Designing a nanobody against phenol hydroxylase P2 protein

The target is a bacterial phenol hydroxylase P2 protein, or possibly one domain of it: MADVSKVFLALQAVEESKAVVAAIEKDNPATVIEYDAAMVKITTPGRLTIHAQTVSDLIGREWDTQELQIILITLSGNVDEDYDHFTLFWD

The starting design is a nanobody, numbered sequentially along its chain rather than by an antibody scheme: QVQLQESGGGLVQAGGSLRLSCKASGITVSDYFMTWYRQAPGKERELVALINIDGVTWTVDSVKGRFTISRDNVQNTVYLEMNNLKPEDTAVYYCNAKDEETFEEYWGQGTQVTVSS

Backbone model:
């Protein structure tokens, strides 16, 4: 694989996902977002990080990365996760 | 015709183990996003574990370290190995496949897992 292999995240196309998608765009400038009827496809070169604080700021309440499981469809990449961040990456 | 058939559920005491199987026909499991979901009585269906086309796996925090998803491409089957089962794991477990390009989604009929204390 090339050094800039892309990581991939698919989320349900539901209201609950909007703040998470917005947070991803804010914190991951190289992200490509593609919508279809059922899902939001998110592709980022090398590394994608969801910062729980950015999501929390957008929705006006505390959000932690465990809530991701409610909207998650699938992913590609190695996962590094904790309560405050969720990161997909290739080495 | 695409079919997903779950098996391996049953009644088990807390601390026990089960292995669920999802045998597929009409699709090749390595070409699809394969996911296990569960639904407890009176609750919403929730994601448990996934394995993607590249073979990367992920499990939700509540089952991390206890459940393992795997895939056997020769048998065209996805497994959920469940260890150290807890009463909270009691649910109907569903296998799900989603086509990456067409977004067609397929569900199995489910298999009941009951964990007694």

All structures and outcomes described here are a model's predictions, and none has been checked by experiment.

The starting design leans on the target mainly through CDR2. Binder L50 rests against target T74 and L75, while binder N52 hydrogen-bonds to the L75 backbone and touches S76. Binder V56 meets target G77. Binder W58 lies across target Q69, L72, L75, V79 and F86 and hydrogen-bonds to E81.

In the binder's CDR1, F33 meets target F8 and T74. In CDR3, K98 meets target I73, and F103 meets target M39 and K41. Framework residues L47, V60 and D61 touch target L72, Q69 and Q66 respectively, and framework K64 forms a salt bridge with target E81.

Every edit is to the binder and is made on the best design so far, called the incumbent.

Problem: Is the N52E/F103M design predicted to outperform the incumbent at binding?

Solution: No, it falls far short, and the model cannot place it reliably. Glutamate puts a charge where asparagine bonded to the target's L75 backbone, and methionine replaces the flat ring against target M39 and K41. Either could be responsible.

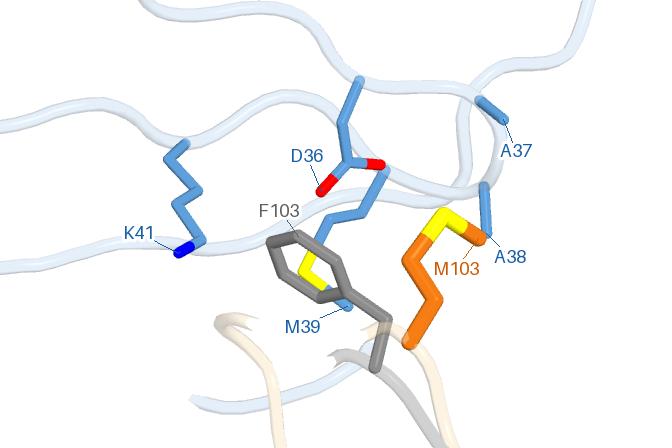
F103M overlaid on the earlier pose near target M39 and K41, with the old side chain gray, the new one orange and target residues blue. Dashes in these pictures mark polar contacts in a single prediction; the text goes by what most predictions agree on, which may be fewer bonds.

Problem: Is N52I/V56L likely to harm binding?

Solution: Yes, it is likely very harmful, and no dependable pose emerges. Isoleucine's side chain cannot hydrogen-bond to target L75, while leucine adds bulk beside target G77. Their effects cannot be separated.

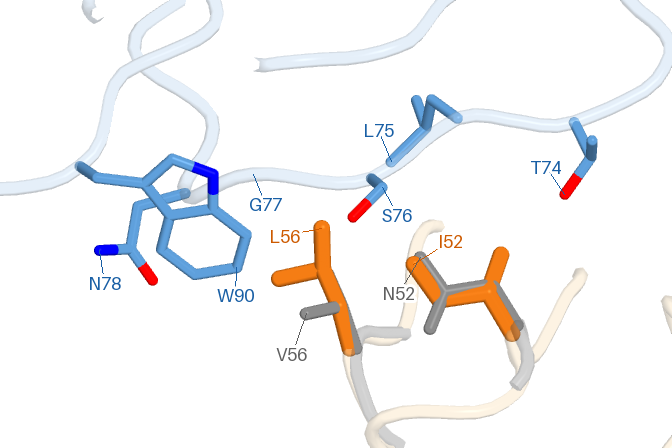
N52I/V56L overlaid on the earlier pose near target L75, S76 and G77.

Problem: Does V56I/K98I reduce predicted binding?

Solution: No, it increases it, and this design becomes the incumbent. Binder I56 keeps the contact with target G77 and also reaches W90, whose ring suits a nonpolar partner. Binder I98 only grazes target I73, which lysine lay against. The added contact is a plausible source of the gain, but neither edit is tested alone.

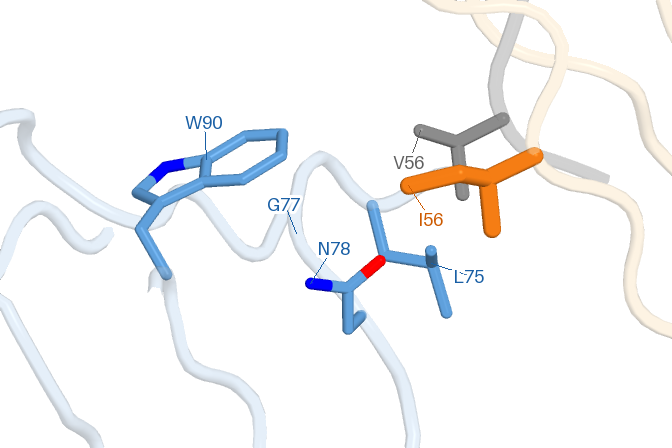
V56I beside target G77 and W90.

Problem: Should the N52D design outperform the incumbent in predicted binding?

Solution: No, it does far worse and has no reliable placement. Aspartate is about the size of asparagine but cannot donate a hydrogen bond. This suggests that the target backbone around L75 wants a donor, and that shape alone is insufficient.

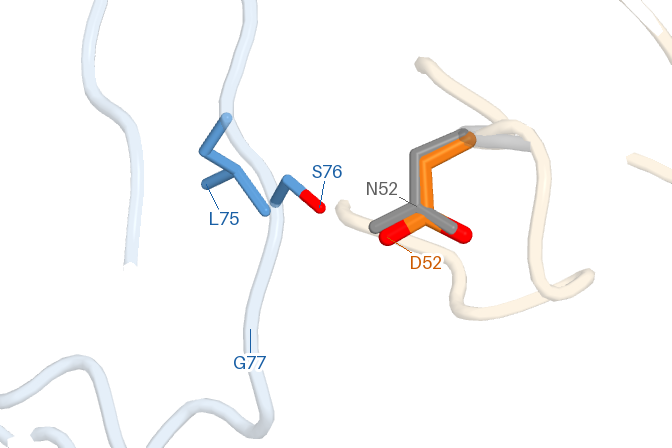
N52D overlaid on the earlier pose near target L75, S76 and G77.

Problem: Is F103I likely to be harmful to binding?

Solution: Yes, the predicted loss is large. In the incumbent, the ring spans target F8, M39 and K41, whereas isoleucine reaches only M39. Binder D61 also ends up near the like-charged target E81. The shorter, branched side chain probably covers this patch too poorly.

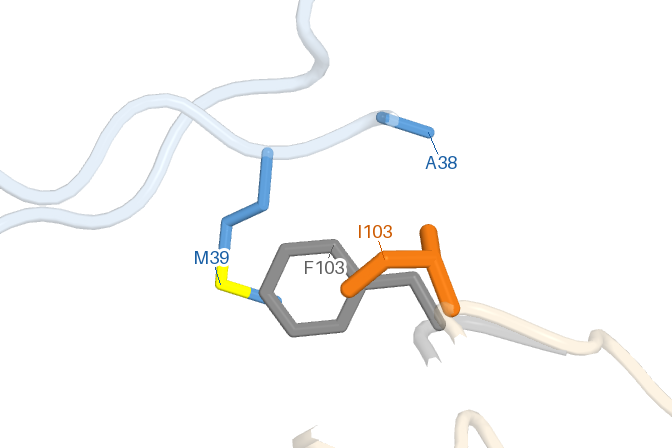
F103I near target A38 and M39, with the old binder overlaid on the new pose.

Problem: Does L50V weaken predicted binding?

Solution: Yes, sharply, and the pose becomes uncertain. Leucine rests against target L72 and L75. Valine is also nonpolar, but is shorter and branches nearer the backbone, so it may fit these leucines badly.

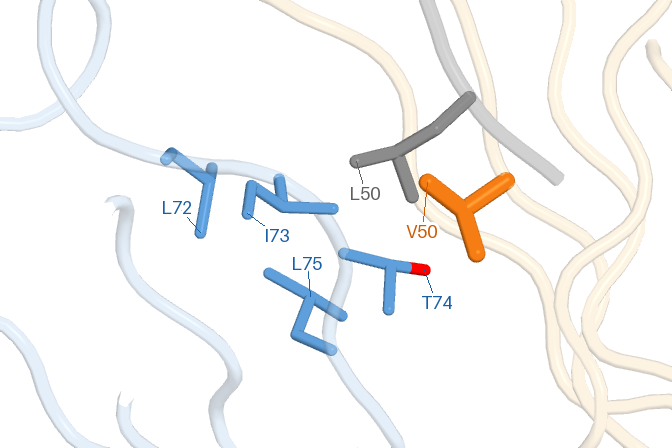
L50V beside target L72 and L75.

Problem: Is the N52R/D54Y design expected to bind better than the incumbent?

Solution: No, far worse, and the model settles on no pose. Arginine can donate hydrogen bonds but is much longer than the asparagine at target L75, and is charged. Tyrosine enlarges the residue touching target W90. Crowding from either is possible.

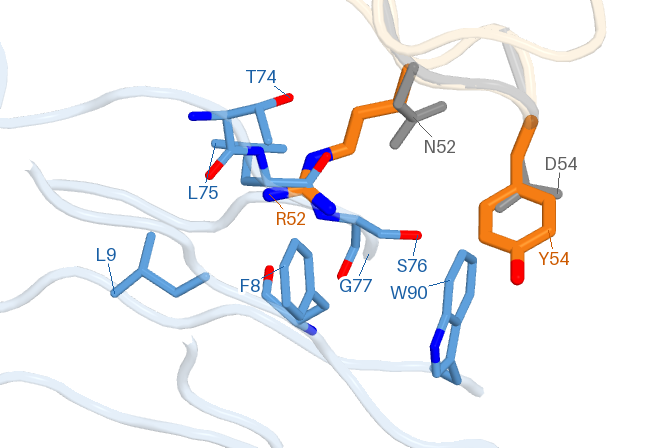
N52R/D54Y overlaid on the earlier pose near target L75, S76 and W90.

Problem: Is N52L/W58Y likely to hurt binding?

Solution: Yes, probably a great deal, and its placement is unreliable. Leucine gives up the side-chain hydrogen bond to target L75. Tyrosine stays aromatic but offers less surface than tryptophan to the patch around target L72, V79 and F86. Both changes may contribute.

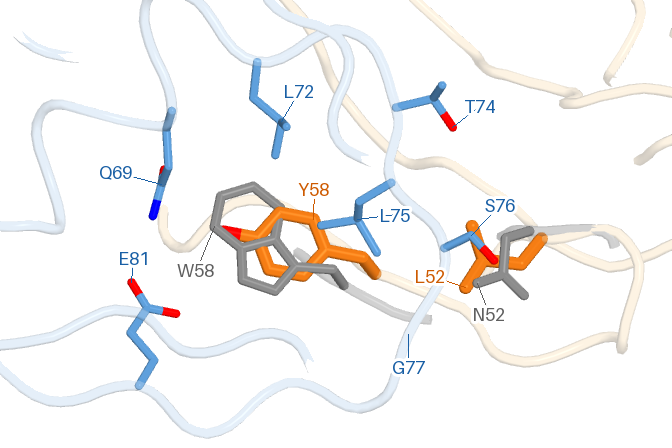
N52L/W58Y near target L72, L75 and E81.

Problem: Does E105Q lower predicted binding?

Solution: No, it raises it, and the edit joins the incumbent. The CDR3 glutamate has no steady contact with the target, and glutamine merely brushes target M39, so contacts explain little. Shedding a negative charge may help against this acidic target.

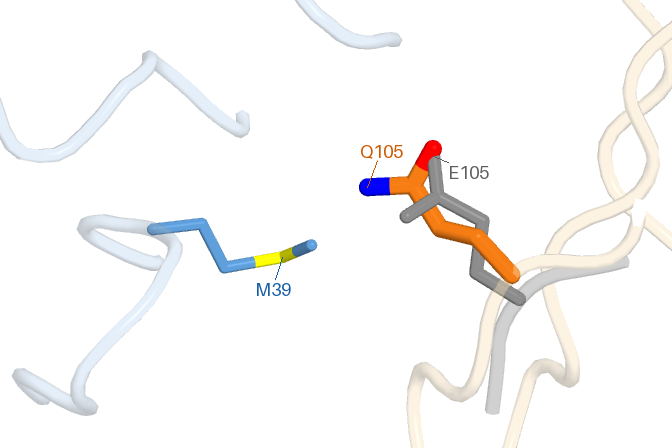
E105Q near target M39.

Problem: Does the N52L/W58K design beat the incumbent in modelled binding?

Solution: No, it trails far behind, without a trustworthy pose. Lysine could in principle pair with target E81, but lacks tryptophan's broad face for the surrounding nonpolar residues. The hydrogen-bonding amide of binder N52 is gone too, so W58K cannot take sole blame.

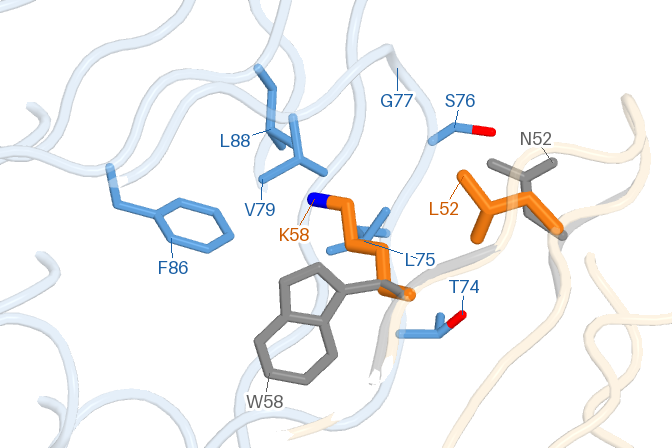
N52L/W58K overlaid on the earlier pose near target L75, V79 and F86.

Problem: Is L50M/W58S likely to be detrimental to binding?

Solution: Yes, it is likely harmful, and the binder sits differently. Binder M50 keeps leucine's contacts with target T74 and L75 and adds F8. Binder S58 touches target M39, abandoning tryptophan's whole patch and its bond to E81. Losing that large ring may permit the shift, though the edits are not separated.

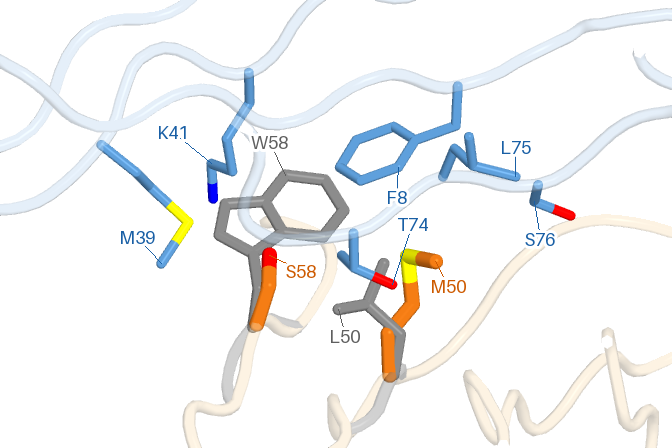
L50M/W58S near target F8, M39, T74 and L75, with the old binder overlaid on the new pose.

Problem: Does D54A reduce predicted binding?

Solution: Yes, greatly. Aspartate lies against target W90, while alanine makes no steady contact. With the rest of CDR2 unchanged, that contact or aspartate's influence on the loop's shape may matter.

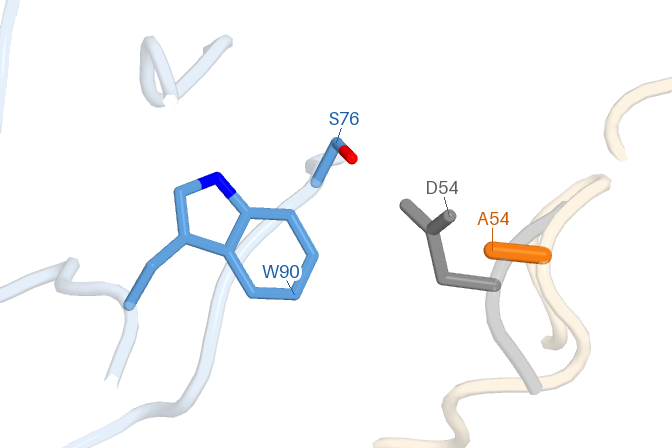
D54A near target S76 and W90.

Problem: Is the L50F design predicted to outperform the incumbent?

Solution: No, it underperforms badly and cannot be placed with confidence. Phenylalanine puts a rigid ring where leucine meets target T74 and L75. Since valine also fares poorly, this site seems to select for shape as well as nonpolar character.

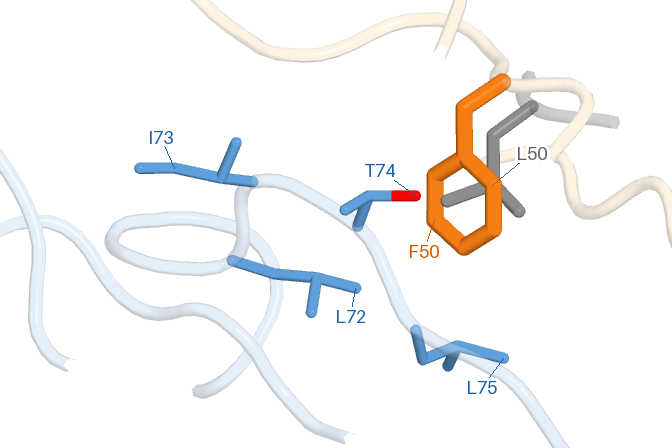
L50F beside target T74 and L75.

Problem: Is I56E/F103Y likely to harm binding?

Solution: Yes, severe harm is predicted, with no clear pose. Glutamate replaces a nonpolar contact on target W90 with a charge. Tyrosine adds a hydroxyl to the ring against target F8, M39 and K41. Either might disrupt the fit.

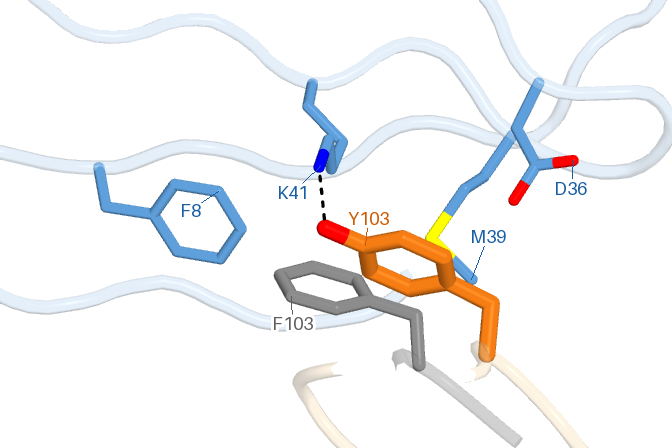
F103Y beside target F8, M39 and K41.

Problem: Does N52Q/D54A diminish predicted binding?

Solution: No, it improves it, and both edits enter the incumbent. Binder Q52 lies against target L75 and S76, and its backbone hydrogen-bonding partner is target G77, where asparagine's was L75. Binder A54 only skims target W90. Because D54A alone is predicted to be very harmful, glutamine appears to make the difference, perhaps by keeping a neutral amide while reaching farther. Whether it would help with D54 retained is untested.

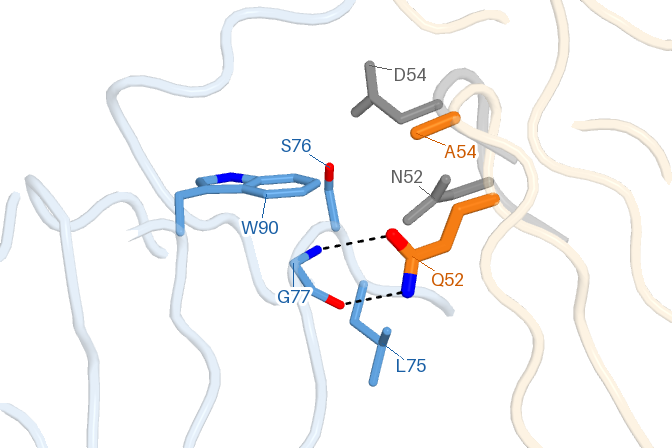
N52Q/D54A beside target L75, S76, G77 and W90.

Problem: Is the L50H/F103G design expected to outperform the incumbent?

Solution: No, it does far worse, and its pose is unresolved. Histidine brings a polar ring to target L75, and glycine removes the side chain covering target F8, M39 and K41. Both positions have proved sensitive to single edits, so either could account for this.

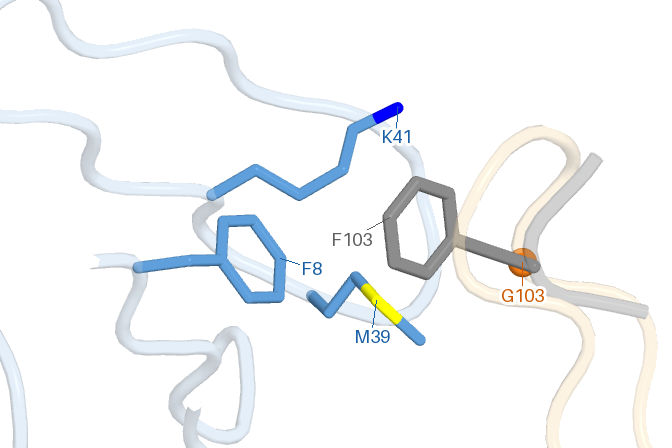
F103G overlaid on the earlier pose near target F8, M39 and K41.

The best design overall carries N52Q/D54A/V56I/K98I/E105Q, has a confidently modelled interface and is predicted to bind far better than the start: QVQLQESGGGLVQAGGSLRLSCKASGITVSDYFMTWYRQAPGKERELVALIQIAGITWTVDSVKGRFTISRDNVQNTVYLEMNNLKPEDTAVYYCNAIDEETFEQYWGQGTQVTVSS

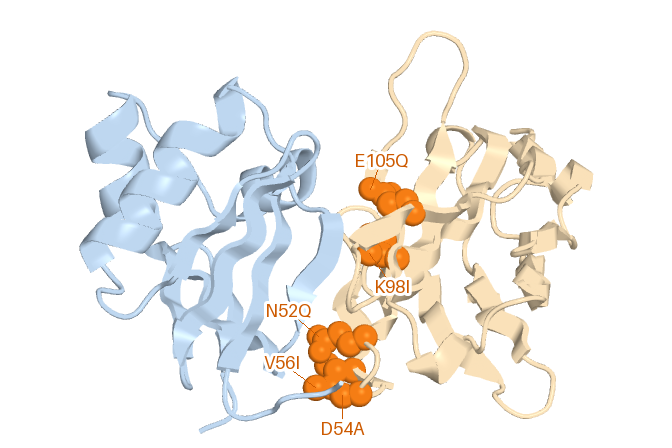
The final complex, with the target pale blue, the binder pale orange and side chains that differ from the start as orange spheres.

The predictions favor a binder that fits the target's nonpolar patches closely and hydrogen-bonds to its backbone around L75 to G77. At binder position 52 they favor a neutral amide, either asparagine or, alongside A54, glutamine. They favor leucine at 50 against target L75 and phenylalanine at 103 across target F8, M39 and K41. Tryptophan at 58, covering target L72, V79 and F86 and bonding to E81, is worth keeping, although it is only ever replaced alongside another edit. Isoleucine at 56 against target W90, introduced together with I98, and neutral glutamine at 105 complete the favored set. Binder F33, L47, V60, D61 and the K64 salt bridge to target E81 remain in the interface but are untested.

The predictions argue against charged or purely nonpolar side chains at binder position 52, with only aspartate tested alone. They also argue against valine or phenylalanine at 50, isoleucine at 103, and alanine at 54 while 52 is still asparagine. Neighboring CDR2 edits are best judged together, since one that is costly alone can belong to an improved pair.